# Fitting two helices to the loops of a homing endonuclease

A protein surface made mostly of loops poses a mixed chemical problem. Aromatic rings and aliphatic side chains lie beside charges and exposed backbone, so a binder has to cover the greasy parts while offering partners to the polar groups it takes out of water.

The target here is a LAGLIDADG homing endonuclease from Lachnospiraceae, and the design is a 94-residue minibinder. All structures and binding effects below are computed, not measured.

Target sequence: MESKKTSFWITYRDSESYPTASDAYGKWVCTFSDRSRIARICQDAVAEHIVPESKYTDADAGQCCFYLNGTDLASQERILGYLILNGVIPETVYGRLDNIPFELEQRTGGASPVPFCLDHFINLYTGEFII

Starting binder: RRRAASPEARRRERRIKRKLRLAGFYKERVERYEEVLEELEAALRAADDDDDDDDDDERAELRAEMRREYEHAAEALRRLQGRLAEMEEELRRA

Structure prediction before any mutation:
Amino acid sequence: MESKKTSFWITYRDSESYPTASDAYGKWVCTFSDRSRIARICQDAVAEHIVPESKYTDADAGQCCFYLNGTDLASQERILGYLILNGVIPETVYGRLDNIPFELEQRTGGASPVPFCLDHFINLYTGEFII
Amino acid sequence: RRRAASPEARRRERRIKRKLRLAGFYKERVERYEEVLEELEAALRAADDDDDDDDDDERAELRAEMRREYEHAAEALRRLQGRLAEMEEELRRA
């Protein structure tokens, strides 16, 4: 596992797994308010081979990202279960999970795969997997 | 005194541990929704008692939102309690 610090991000990458360029490569974006906790969560996600890449804002609070091939259903199940068990997914004031989008990393301006959101996989009220 | 577990025993232990962690997550959500329901009941009761403010599509809409969220939280709580009961039974049978 490789780590990198820039002015804005601390990034972890699986040194043995290079994501190929893919129309489906993308990320889940969450928030954090406990820097030491999110650093461990991002590190472990890569070290345990759940995702090839993760990062978080180099600050006491901010955003964290977990990258994977969006059409890899086994990896989606693993990362979303990991995020659920670690309580990383943001919630509304009423306790429902936010319907966060899977953000594609595509570079083209043309038609792209329709993005999906968390509710494609998860009941937002209970946290149970739908599929 | 126990020696190294077989691969099958390790897989079973990991499945049980994962199920226990998931049950813990659902229990935390039950506790969260119990708090949410109490807060919404209090907020809705306070809104009913304040009858002199009728400017008031905005307030009526907020009250309607709170009632919808109350119903959703109550349904989620019931589903999670049912799911926890099922998981406890599954763990007992395992």

The site spans the target's helical residues I84 to N86 and two loop stretches, E91 to L97 and L124 to E128. The binder's first helix reaches all three, while its second lies against the loops. Each variant makes one or more swaps in the current lead, the best binder so far.

## Around the target's tyrosines

Taken on its own, E to D at position 69 appears to disfavor binding in the prediction. This second-helix glutamate rests against target Y94, which aspartate, one carbon shorter, hardly reaches. Binder L40 also loses Y94, and binder Y33 loses its hold on target G95, suggesting that the effect spreads to the first helix.

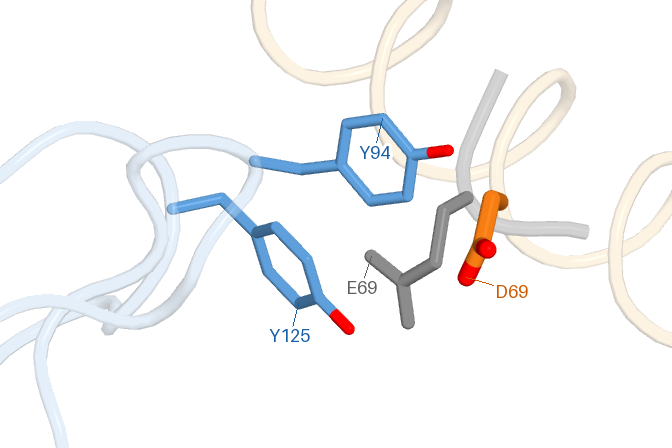
E to D at position 69 near target Y94 and Y125, with the old side chain gray, the new one orange and target residues blue. Here and below, any dashes link polar atoms that lie close in one sampled model; the discussion ignores those that don't recur across predictions.

For H to I at position 72, we'd expect binding to be far weaker than the current lead's. The histidine, on the second helix, both leans on target Y125 and hydrogen-bonds to it. Isoleucine keeps the packing but cannot make the bond, and the same first-helix contacts disappear as before.

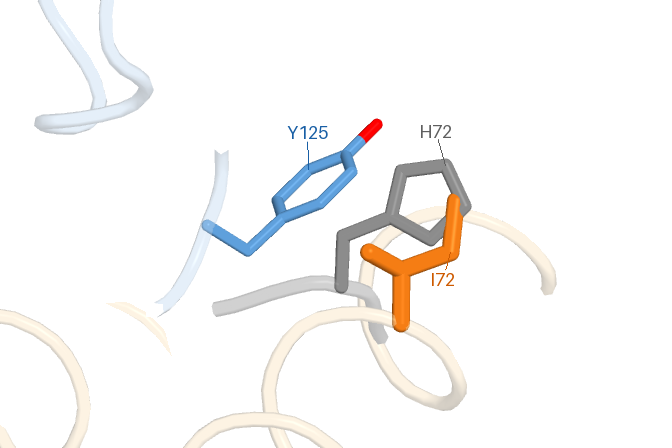
H to I at position 72, beside target Y125.

Were the binder to take on R to N at position 21, E to L at position 69 and R to K at position 83, the predicted result would be a large loss of binding. The original residues meet target L85, Y94 and, marginally, E128, respectively. The variant cannot be placed reliably on the target, so its contacts are unknown, and no single swap can be blamed.

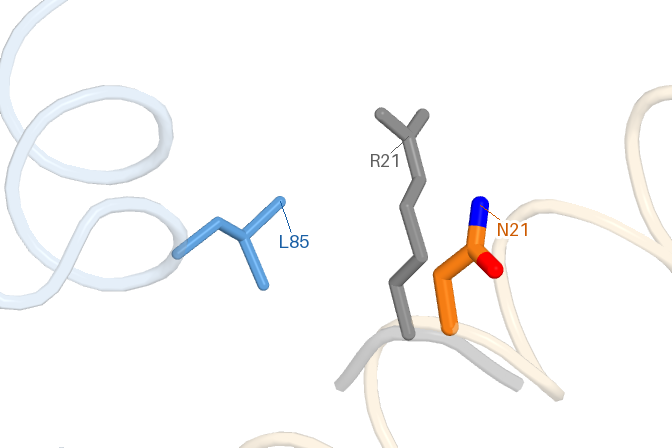
R to N at position 21 near target L85, with the variant laid onto the lead's pose.

According to the prediction, a variant with Y to V at position 33, R to K at position 79 and R to D at position 83 binds worse than the current lead. Binder Y33 bridges the loops, hydrogen-bonding to the backbone of target G95 and Y125, whereas valine only grazes Y125. On the second helix, K79 gains a salt bridge to target E128, but D83 brings a negative charge close to that same glutamate. The lost tyrosine, the repulsion or both could be responsible.

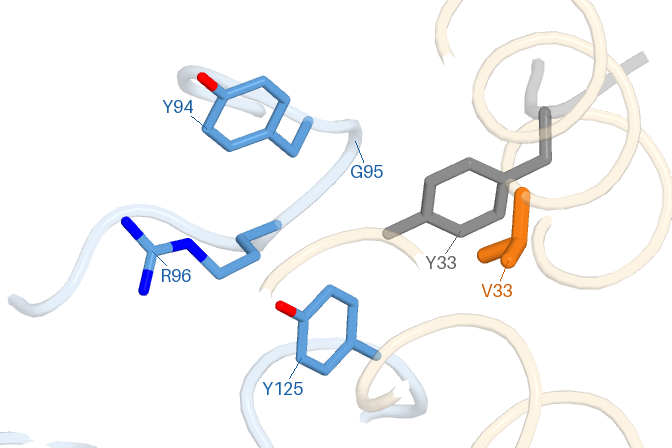
Y to V at position 33, with target Y94, G95, R96 and Y125.

## Along the second helix

On its own, R to H at position 79 is predicted to favor binding. Arginine lies against target T126; histidine keeps that contact and adds packing and a hydrogen bond with target E128. A compact polar ring seems to suit this spot, and the variant becomes the current lead.

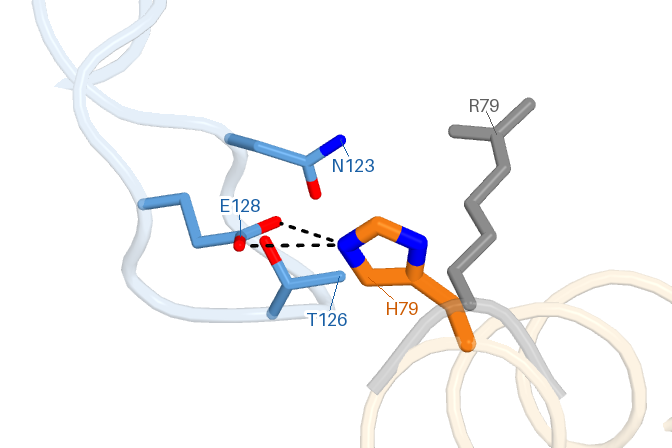
R to H at position 79, with target N123, T126 and E128.

E to D at position 69 is assessed again, now alongside H79, and its computed binding is far weaker than the current lead's. Here the glutamate also hydrogen-bonds to target Y125. Aspartate stays against target Y94 but drops that bond, while binder E65 loses its own bond and packing with Y94. Since the charge is unchanged, reach is the likely problem.

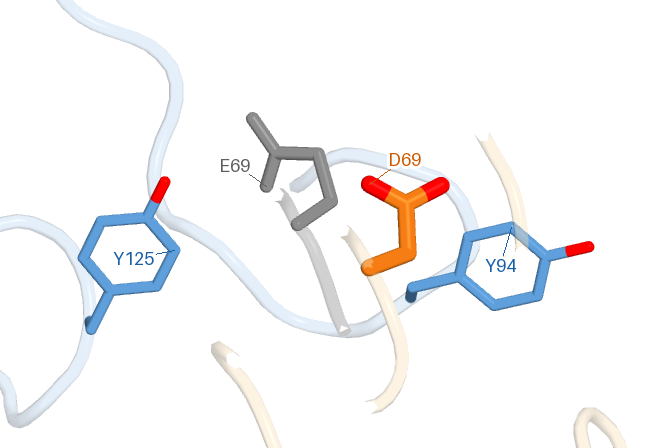
E to D at position 69, beside target Y94 and Y125.

With R to E at position 3, R to Q at position 21 and E to D at position 69, we'd expect much weaker binding than the current lead's. Position 3, in a binder loop, has no lasting contact either way. Q21 gives up the arginine's hydrogen bond to the backbone of target L85, D69 only brushes target Y94, and binder E65 again lets go. The aspartate alone costs a great deal, so the other swaps' share is unclear.

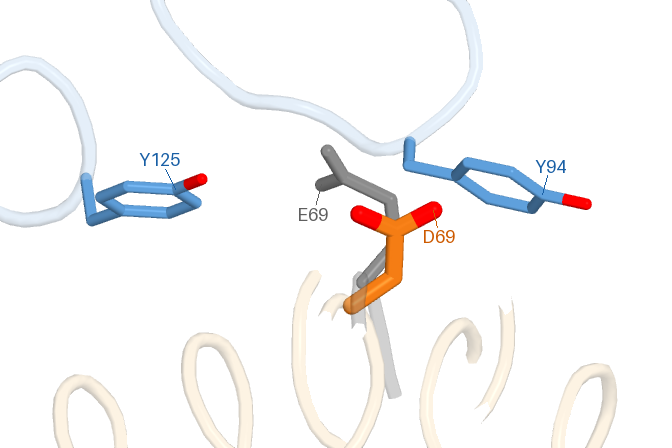
The E to D swap at position 69, with target Y94 and Y125.

## The target's helix and the neighboring backbone

Making F to Y at position 25, A to W at position 76 and L to S at position 80 together would bring a large predicted loss of binding. In the lead, F25 sits against target I84 and G127, A76 against target Y125, and L80 against target T126. Tryptophan might crowd the interface and serine might leave a gap, but there is no dependable model of this complex to check either idea.

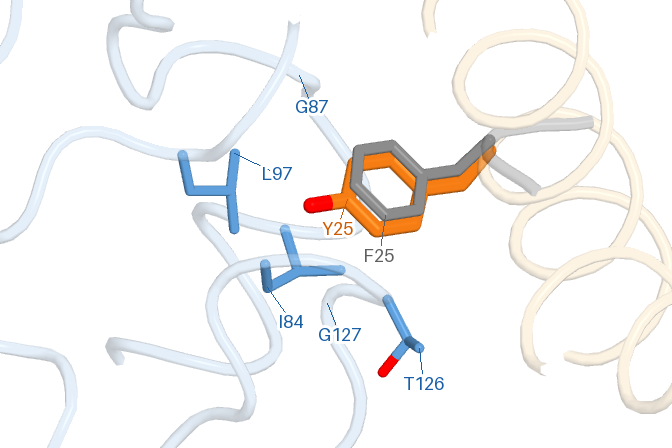
F to Y at position 25, overlaid on the lead's pose, with target I84, G87, L97, T126 and G127.

The prediction has the variant with F to A at position 25 binding about as well as the current lead. Alanine trades the ring's contacts for target L85, which binder L22 releases. Meanwhile, binder Y26 gains a hydrogen bond to target E128 and binder R29 settles against target T126, perhaps compensating. The lead keeps its phenylalanine.

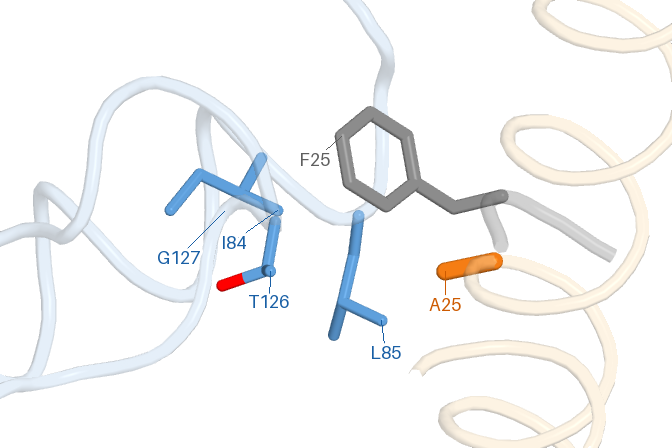
F to A at position 25, with target I84, L85, T126 and G127.

By itself, R to Q at position 29 is computed to disfavor binding strongly. This first-helix arginine forms a salt bridge with target E91, hydrogen-bonds to the backbone of target G95 and Y125, and rests on target L97. Shorter, neutral glutamine probably cannot tie the loops together this way, though the variant's position is too uncertain to show it.

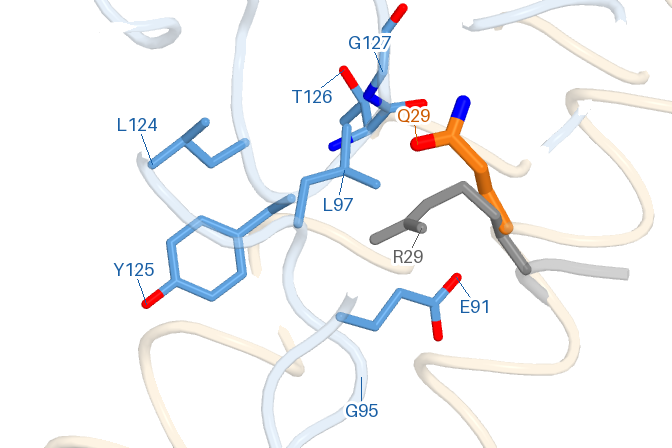
R to Q at position 29, overlaid on the lead's pose, with target residues including E91, G95, L97 and Y125.

## Between the two target loops

The next variant combines E to R at position 28, H to G at position 72 and A to S at position 74, and its predicted binding is stronger than the current lead's. Positions 28 and 74 make no stable target contact before or after. Glycine surrenders the histidine's hydrogen bond and most of its contact with target Y125, yet binder E69 gains a salt bridge to target R96.

Removing bulk may let the helix settle differently. Isoleucine and glycine both lack the histidine's bond, so isoleucine's trouble may have been its branched shape. No swap is isolated here, and all three pass into the new lead.

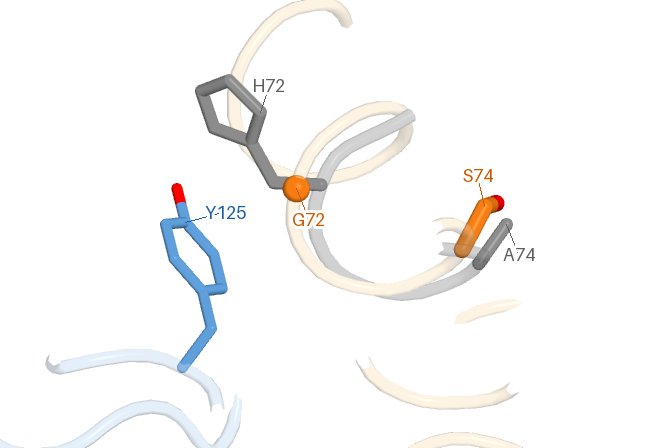
H to G at position 72 and A to S at position 74, with target Y125.

For Y to W at position 33, we'd expect weaker binding than the current lead's. Tryptophan keeps the tyrosine's contacts with target G95, R96 and Y125, including the backbone bond to Y125, and adds target Y94. However, binder R29 comes away from target L97, so the larger ring may disturb its neighbor.

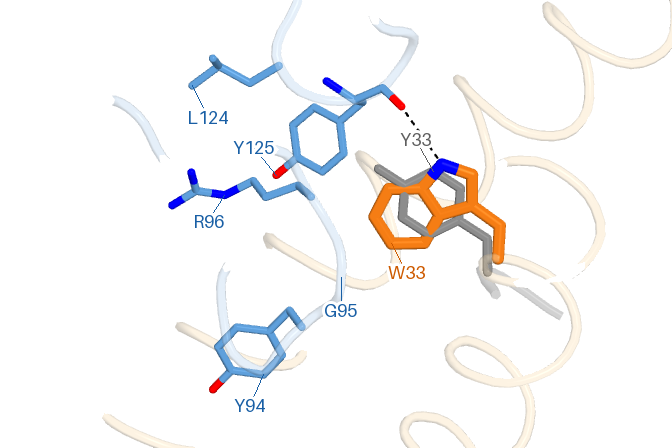
Y to W at position 33, with target Y94, G95, R96, L124 and Y125.

Were the binder to take on E to R at position 69, A to K at position 73 and A to Q at position 76, modelled binding would fall sharply. The glutamate that pairs with target R96 is gone, and two alanines near target Y125 grow long side chains. Charge repulsion and crowding are both plausible, but no trustworthy bound arrangement emerges to tell them apart.

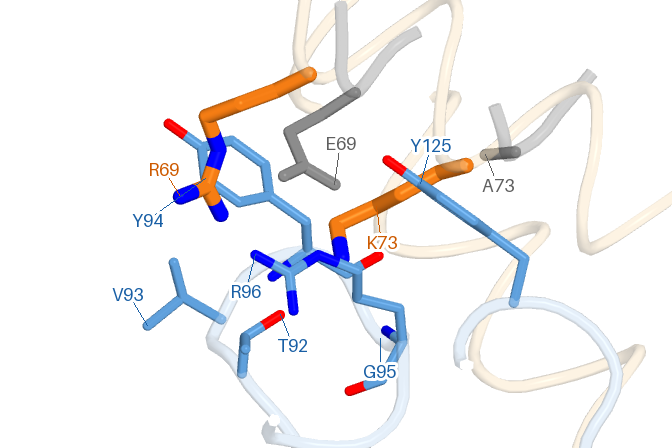
E to R at position 69 and A to K at position 73, with target T92 through R96 and Y125.

According to the prediction, the variant with M to F at position 66 binds much like the current lead. The second-helix methionine scarcely meets target Y94, while phenylalanine lies against it. The added contact brings no evident gain, and the swap is not kept.

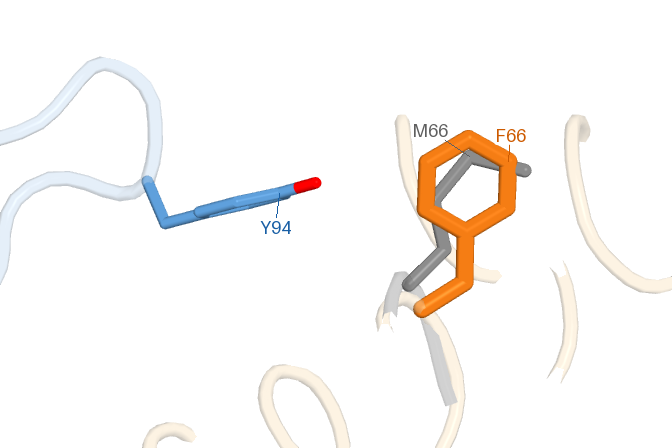
M to F at position 66, beside target Y94.

## The flank near target I84 and E128

Taken alone, F to Y at position 25 looks binding-neutral in the prediction. The ring still meets target I84, though no longer G127. This suggests that the earlier loss with Y25 involved its companion swaps at 76 and 80, although the lead has changed since. F25 stays.

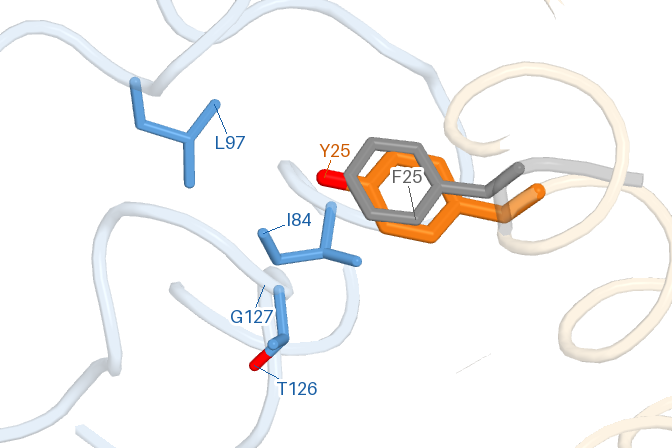
F to Y at position 25, with target I84, L97, T126 and G127.

For a variant with R to Y at position 18, A to G at position 73 and H to Y at position 79, computed binding is weaker than the current lead's. Y18 still contacts target L85, G73 still skims target Y125, and Y79 reproduces the histidine's contacts with target T126 and E128. Binder Y26 even gains a hydrogen bond to E128, so the contacts do not explain the loss.

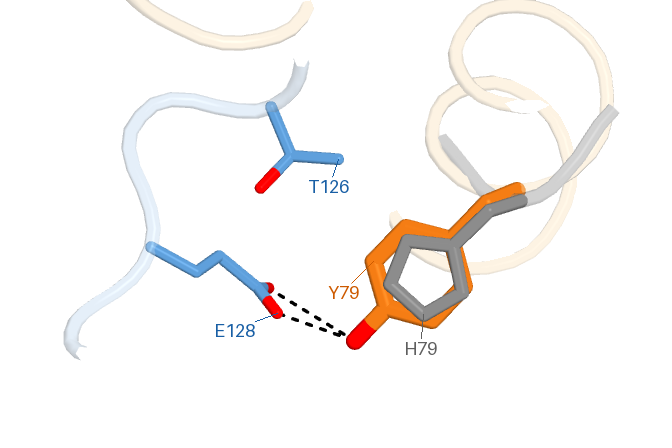
H to Y at position 79, with target T126 and E128.

## What this target wants from a binder

The best design carries E to R at position 28, H to G at position 72, A to S at position 74 and R to H at position 79. It is predicted to bind far better than the start, with a confidently modelled interface.

Final binder: RRRAASPEARRRERRIKRKLRLAGFYKRRVERYEEVLEELEAALRAADDDDDDDDDDERAELRAEMRREYEGASEALRHLQGRLAEMEEELRRA

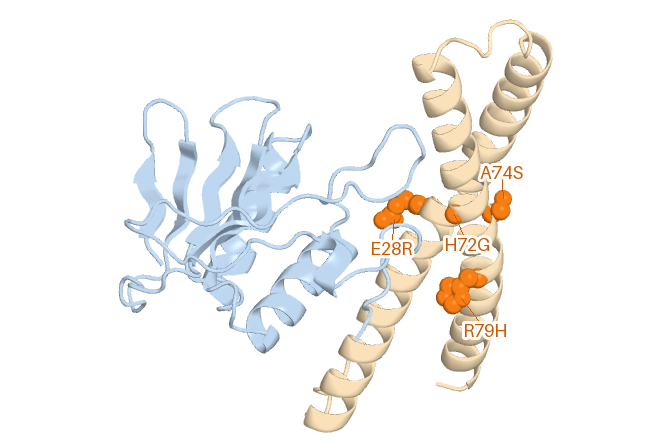
The whole final complex, with the target pale blue, the binder pale orange and side chains that differ from the start as orange spheres.

The predictions favor side chains that span both target loops. Binder R29 pairs with target E91 and bonds to exposed backbone, Y33 combines a ring with a backbone hydrogen bond, and E69 has the charge and length to reach target R96 and Y125. They also favor histidine at 79, facing target T126 and E128. Small residues at 72, 73 and 76 seem to suit the space by target Y125, though that evidence comes mostly from combined swaps.

Around this core, binder V36, L40 and E65 cover target Y94, while binder R18, R21 and L22 cover target L85. Position 25 accepts F, Y or A, and position 66 accepts M or F. The predictions argue against shortening E69, putting glutamine at 29, enlarging Y33 to tryptophan or placing isoleucine at 72.